Side-chain changes in a nanobody against ribosomal protein bS6

The nanobody covered a surface of β-strands and adjoining loops on the small ribosomal subunit protein bS6 from Candidatus Amesbacteria, possibly one domain of the full protein. Nonpolar side chains lay across this surface, interspersed with polar and charged ones. All structures and effects on binding described here were computed, not measured.

Target sequence: MTNKYDLTLVLNAEVKDEVKDKFVDKTEKVLKALDGSVVRTQDMGRKQLAYKIKNQSEGIYLNMQLEMPAASVIQLDKKLSVDKEVLRYLLVKVSE

Starting nanobody: EVQLVESGGGLVQAGGSLRLSCVASGIIDNMDFSAWYRQPPGNERDWVATIFEDETAYADSVKGRFTVSRDNAKNTLYLQMNSLEPEDTATYYCWDNDDKIWGQGTLVTVSS

The predicted pose of the binder on its target:
């Protein structure tokens, strides 16, 4: 049984477009390995940060709609928390 | 037990403003990672805005009109909604990462 999740995140702004696409592709593969999928990705563009994060003044903002089993959430959360390209993220369960 | 309670909804004319509040009752550490969602009548719950520490993010449909903020001393999350449009009509829900819980919702109706 899969649940719906919403993932909002800020990526390292010094990432070229190619690396951003690789991040999305990597996330799709991680989700597939966790019996889930990426349903939709919205690129909200580059924005100046309120304060520097890891010595960066800008970030790339994404919102992703995900599906995965509840048991897989902890593993995704761990992978995101240690990813060097992810400056901030919030993972929200939006379905019952 | 922690509960989130939204308030500030109501009926407003298009072009108007409302300020929503989401107050945590019970024991909570902070609201540094929280979000607003909305559920239009007969539709799924949609992302509106996120706060993650000092950063904020907004759905394209509300960008420039809505502002999310928080007051950790009061365990309260806010959503300032300006230039409201009829398509903003929905039940608005807050979500907090500390306890991974939803509020019960507050209804916003924007009349043309």
């Amino acid at each position: 049984m899969t649940n719906k999740y919403d993932l909002t995140l800020v990526l390292n702004a010094e990432v070229k477009d190619e690396v951003k696409d690789k991040f999305v592709d990597k996330t799709e593969k991680v989700l597939k390995a966790l019996d889930g999928s990426v349903v939709r990705t919205q690129d909200m563009g580059r924005k100046q940060l309120a304060y520097k994060i890891k010595n960066q003044s800008e970030g790339i903002y994404l919102n992703m709609q995900l599906e995965m089993p509840a048991a897989s959430v902890i593993q995704l959360d761990k992978k995101l928390s240690v990813d060097k390209e992810v400056l901030r993220y919030l993972l929200v369960k939006v379905s019952e | 037990e922690v509960q989130l309670v939204e308030s500030g909804g109501g009926l407003v004319q298009a072009g108007g403003s409302l300020r929503l509040s989401c107050v945590a009752s019970g024991i909570i550490d902070n609201m540094d990672f929280s979000a607003w969602y909305r559920q239009p009548p007969g539709n799924e719950r949609d992302w509106v805005a996120t706060i993650f520490e000092d950063e904020t993010a907004y759905a394209d449909s509300v960008k420039g009109r809505f502002t999310v903020s928080r007051d950790n001393a009061k365990n309260t999350l806010y959503l300032q909604m300006n230039s409201l449009e009829p398509e903003d009509t929905a039940t608005y829900y807050c979500w907090d990462n500390d306890d991974k819980i939803w509020g019960q919702g507050t209804l916003v109706t924007v009349s043309s």

Residues are numbered sequentially along each chain, not by an antibody scheme. Every change was made in the binder, and each variant was built on and compared with the best design so far.

1. E53N, D54S and E55S together were predicted to weaken binding greatly. These CDR2 acids had all met the target: E53 formed a salt bridge with R88, D54 rested against Y51, and E55 touched L49 and hydrogen-bonded to Y61 and the A50 backbone. The variant could not be placed reliably. Neutralizing the cluster may have removed a polar anchor, though no single change could be blamed.

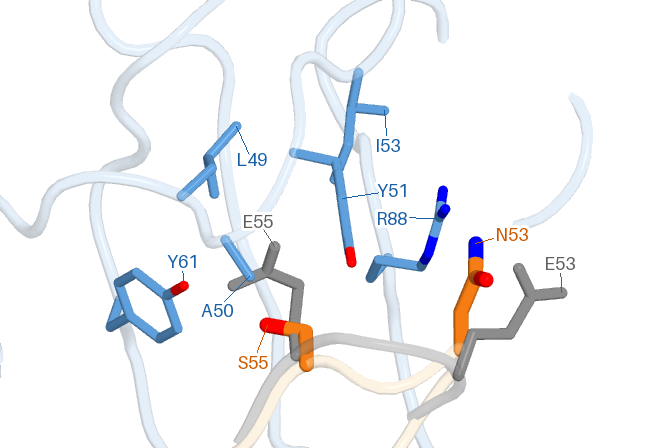
E55S and E53N laid onto the earlier pose near target A50, Y61 and R88, with old side chains gray, new ones orange and target residues blue. Only one of the repeated predictions is pictured each time, with dashes for its possible hydrogen bonds; a bond that most other predictions lack is treated as absent in the text.

2. With S34A, E53D and A57G, predicted binding was much weaker, and no dependable pose emerged. S34 in CDR1 had grazed target L90, and A57 in CDR2 had lain against target Y61. Aspartate might have been too short to reach target R88, while glycine offered Y61 no side chain.

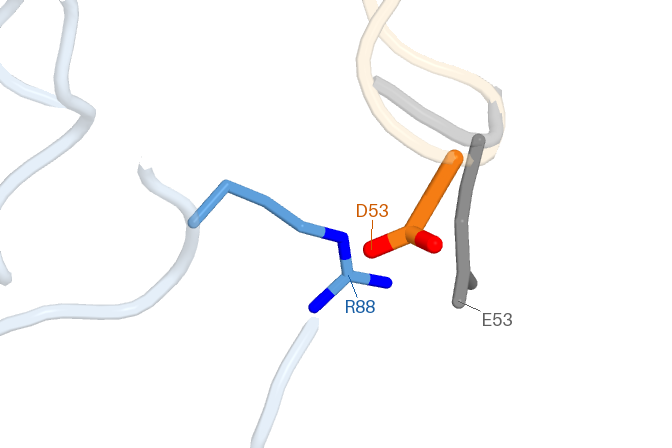
E53D laid onto the earlier pose beside target R88.

3. N97Y alone was predicted to weaken binding sharply. N97 in CDR3 had sat against target L90. Tyrosine often packs well with leucine, but here the binding mode became uncertain, suggesting too little room for the ring.

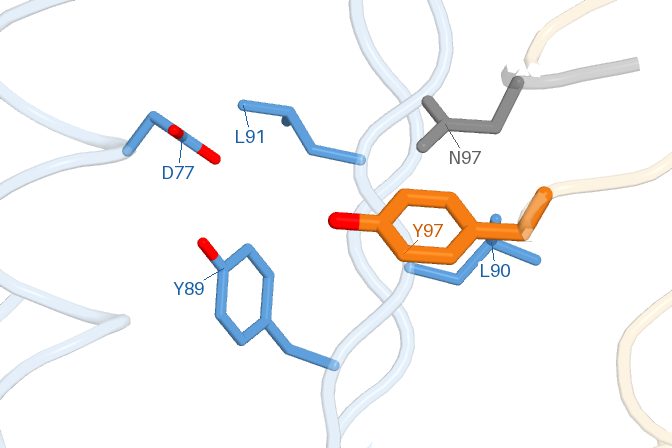
N97Y with target D77, Y89, L90 and L91.

4. The variant carrying F33W, E55M and Y58W was predicted to bind far more weakly and lacked a credible pose. F33 in CDR1 had contacted target L90, while Y58 in CDR2 had only brushed target M44. Methionine could not replace the hydrogen bonds of E55, and either tryptophan may have added crowding.

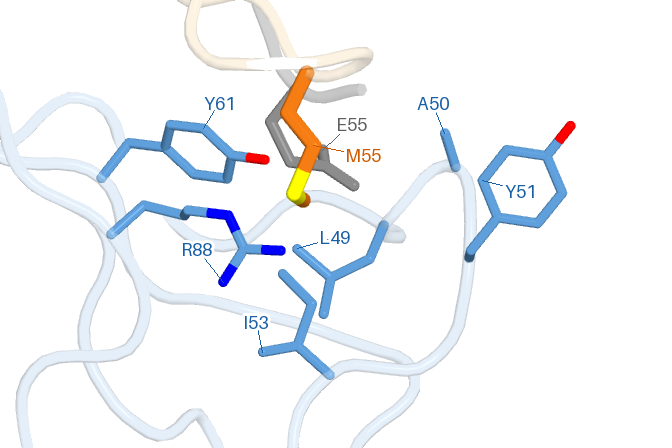
E55M laid onto the earlier pose near target L49, A50 and Y61.

5. Combining F33L, F52M and W95F weakened predicted binding severely, leaving the complex poorly defined. F52 in CDR2 had nestled among target T8, L9, V10, R88 and Y89, while F33 covered target L90 and W95 in CDR3 covered target V92. All the replacements were hydrophobic, so nonpolar character alone appeared insufficient without the original shapes.

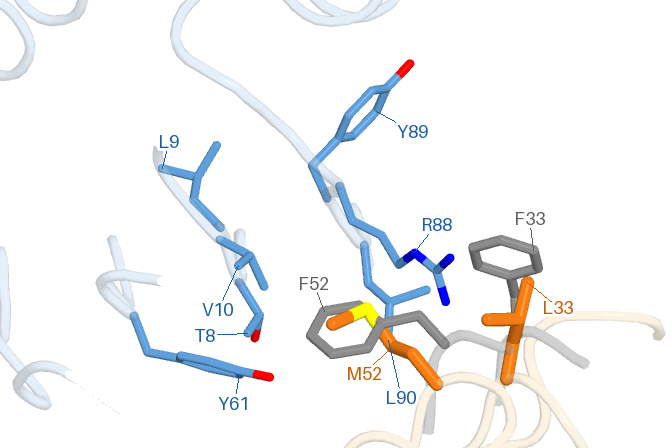
F52M and F33L with target T8, V10, R88, Y89 and L90.

6. A57V left predicted binding essentially unchanged. Valine kept the contact with target Y61 and also reached target M44. These largely nonpolar neighbors accommodated the branched side chain without evident benefit, and the change was not kept.

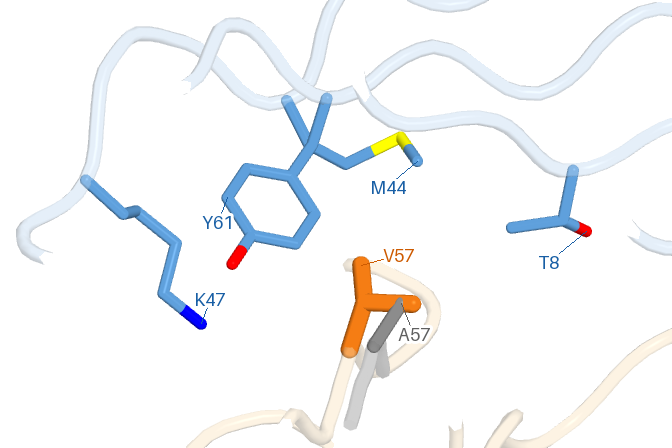
A57V with target M44 and Y61.

7. T56V also made little difference to predicted binding. The backbone hydrogen bond from this CDR2 position to target K47 disappeared, and valine only skimmed K47 and Y61. Gains elsewhere, including a hydrogen bond from binder T50 to target T8, may have compensated. Threonine was retained.

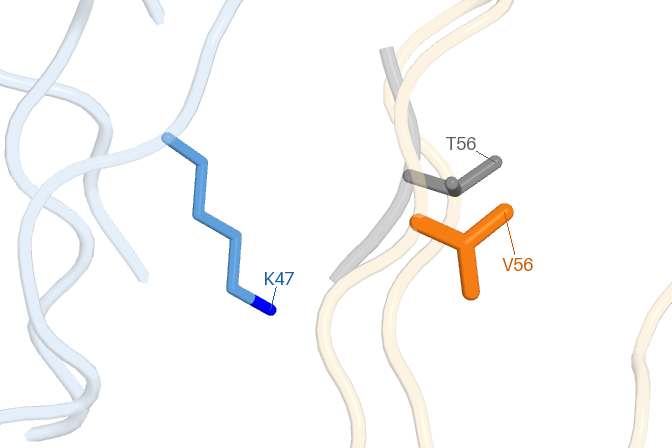
T56V beside target K47.

8. E53Q was predicted to weaken binding. The salt bridge to target R88 was lost and the pose shifted, with glutamine lying along target L49, A50 and Y51 and hydrogen-bonding to the loop's backbone. Binder W47 and F52 lost contact with target T8, and binder T50 with target L90. Since glutamine nearly matches glutamate in size, the charge probably helped hold the binder in position.

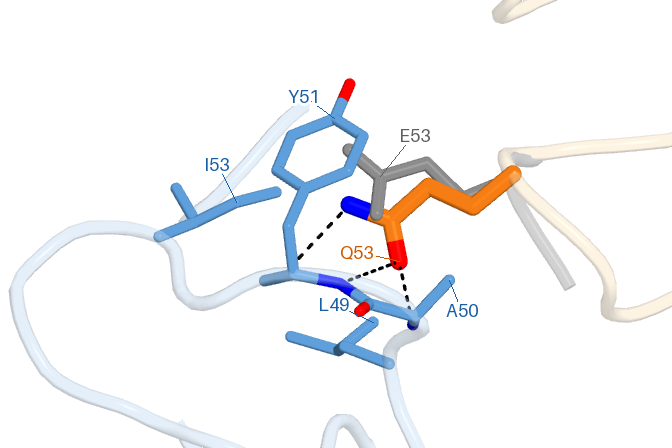
E53Q near target L49, A50 and Y51, with the old binder laid onto the new pose.

9. S34G, F52I and A57P gave a variant predicted to bind more weakly. Glycine still grazed target L90, and proline touched target T8, M44 and Y61. Isoleucine reached target L90 but lost the ring's contacts with L9 and V10, while binder K63 came near the like-charged target K47. Either effect could have contributed.

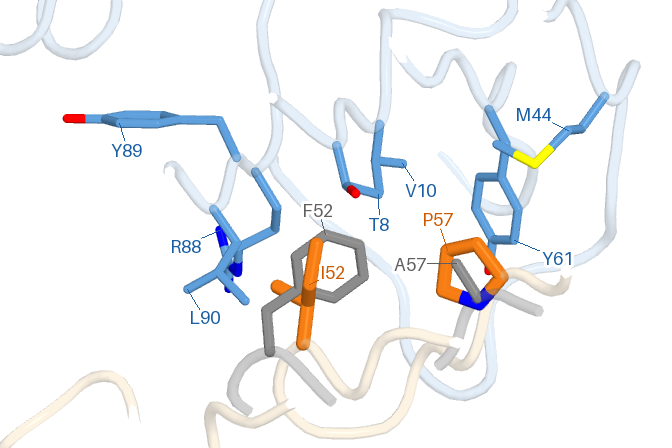
F52I and A57P with target T8, V10, M44, Y61 and L90.

10. F52Y caused a large drop in predicted binding, and no reliable pose remained. The only addition was a hydroxyl, on a ring that had fitted against target T8 to V10, R88 and Y89. That site plausibly lacked either the space or a hydrogen-bond partner for it.

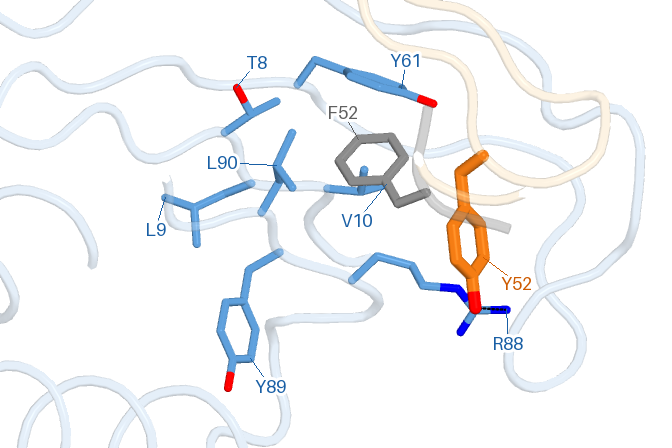
F52Y with target T8, L9, V10, R88 and Y89.

11. F33L, S34R and N97H were together predicted to weaken binding drastically. All these positions had bordered target L90, and the variant's placement was uncertain. Removing the phenyl ring while introducing bulky polar groups may have spoiled the fit around that leucine.

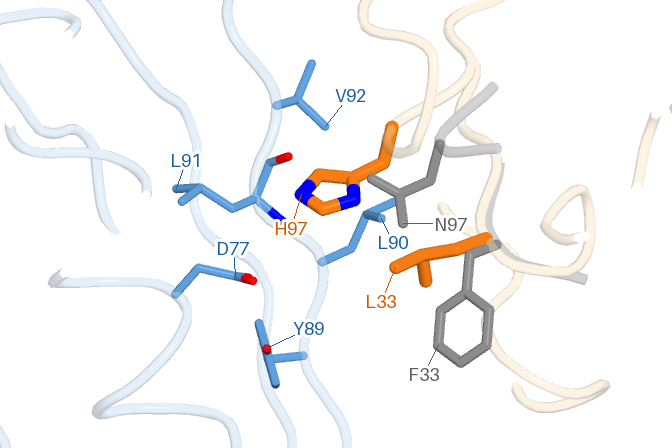
F33L and N97H laid onto the earlier pose around target L90.

12. With S34N alone, the binder was predicted to bind far more weakly, again without a trustworthy pose. Serine's marginal contact with target L90 did not explain so large an effect. The larger amide may have crowded the interface or disturbed the binder's own loops.

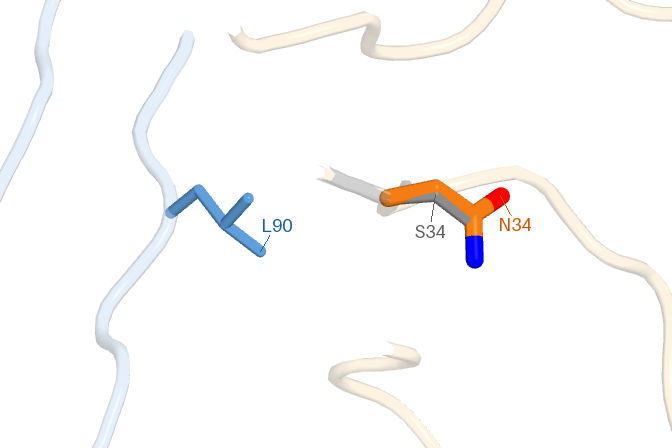
S34N laid onto the earlier pose beside target L90.

13. E55D was predicted to strengthen binding, and this variant became the best design so far. Aspartate gave up the hydrogen bond to target Y61 but kept the one to the A50 backbone and lay against both L49 and A50. Elsewhere, binder F33 gained contact with target R88, binder W47 exchanged target T8 for D6, and binder D54 left target Y51. The shorter acid perhaps let CDR2 sit more snugly against the target loop.

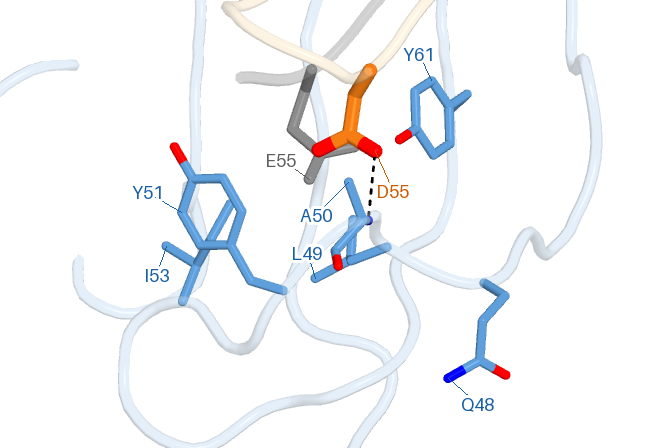
E55D with target L49, A50, Y51 and Y61.

14. Adding Y58A, A59S and N97D gave a design predicted to bind more tightly, and all were carried forward. Position 58 still barely met target M44, and aspartate, close to asparagine in size, stayed against target L90. In CDR2, serine turned a glancing contact with target Q42 into a hydrogen bond. That bond was a plausible contributor, but no change was tested separately.

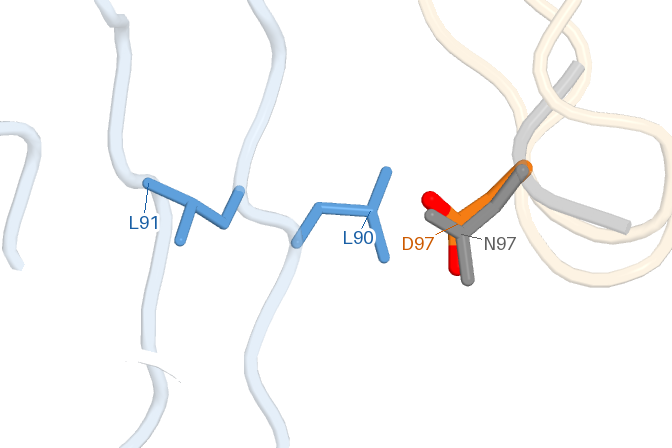
N97D with target L90 and L91.

15. T50Q, F52L and A57Y weakened predicted binding greatly and left the pose unresolved. T50 in CDR2 had rested on target T8, F52 had spanned target T8, V10 and R88 to L90, and A57 now lay against target M44 and Y61. Enlarging two small residues while removing the ring probably disrupted this close fit.

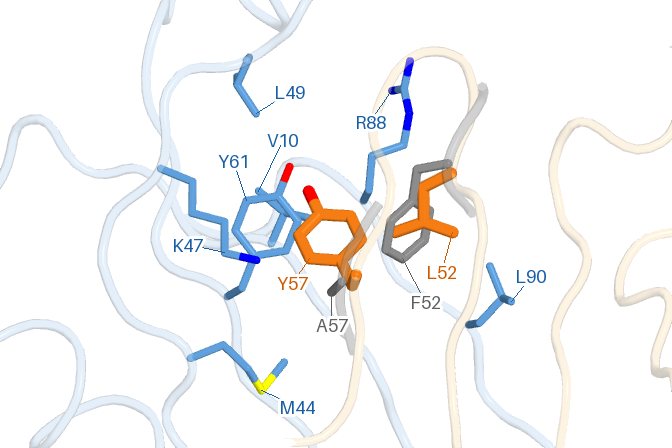
F52L and A57Y laid onto the earlier pose near target V10, M44, Y61 and L90.

16. A57V, made on the updated design, was predicted to strengthen binding and was kept. Valine touched target M44 and Y61, just as alanine had. It may have filled the space better after the nearby CDR2 changes, but the contacts did not explain the difference from variant 6.

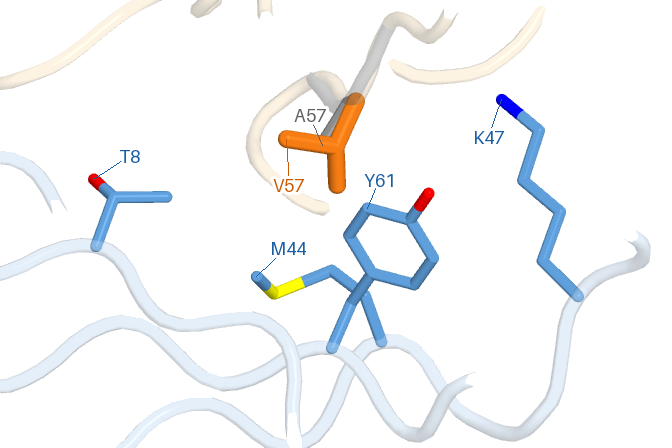
A57V in the updated design, with target M44 and Y61.

17. T56Q had no appreciable effect on predicted binding and was not adopted. As with valine, the backbone hydrogen bond to target K47 gave way to a faint contact, suggesting that this bond contributed little.

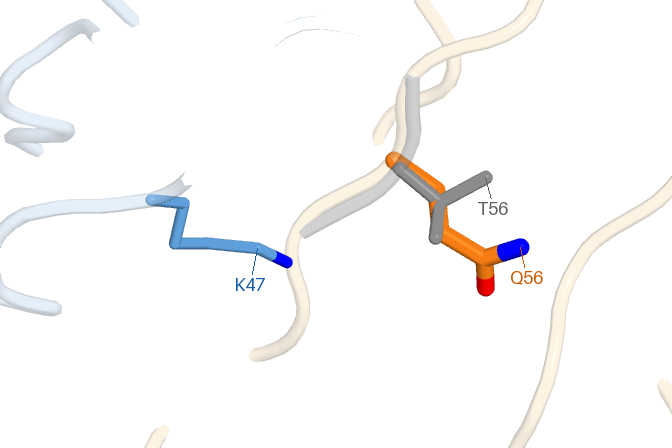
T56Q beside target K47.

The best design overall was variant 16, carrying E55D, A57V, Y58A, A59S and N97D. It had a confidently modelled interface and was predicted to bind far more tightly than the starting nanobody.

Final nanobody: EVQLVESGGGLVQAGGSLRLSCVASGIIDNMDFSAWYRQPPGNERDWVATIFEDDTVASDSVKGRFTVSRDNAKNTLYLQMNSLEPEDTATYYCWDDDDKIWGQGTLVTVSS

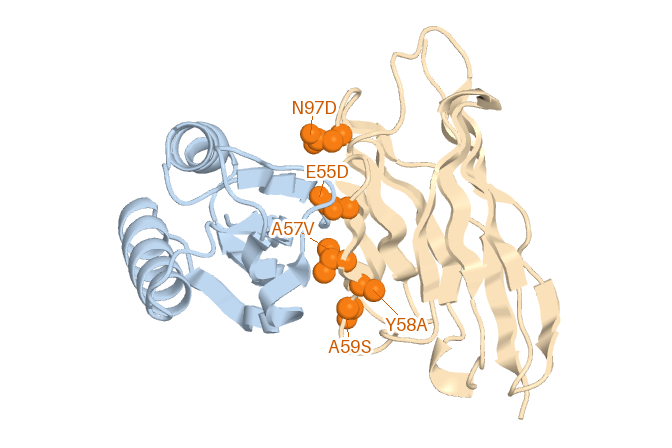
The final complex, with the target pale blue, the binder pale orange and side chains differing from the start as orange spheres.

Overall, the predictions favored aromatic cover of the target's strands: binder F52 against T8, V10 and R88 to L90, binder F33 on R88 and L90, and binder W95 on V92. The unaltered framework extended this cover, with Y37 and W102 on target V92 and V94 and W47 on target M44, and it paired E44 and R45 with target K4 and E96.

Around that core, the predictions favored glutamate at binder position 53 for target R88, aspartate at 55 for the target A50 backbone and, in the later design, valine at 57 for target M44 and Y61. Serine at 59, bonded to target Q42, was favored only together with alanine at 58 and aspartate at 97. Position 56 tolerated both replacements tried. The predictions argued against neutralizing binder E53, adding a hydroxyl to F52, or placing larger side chains at positions 34 and 97 beside target L90.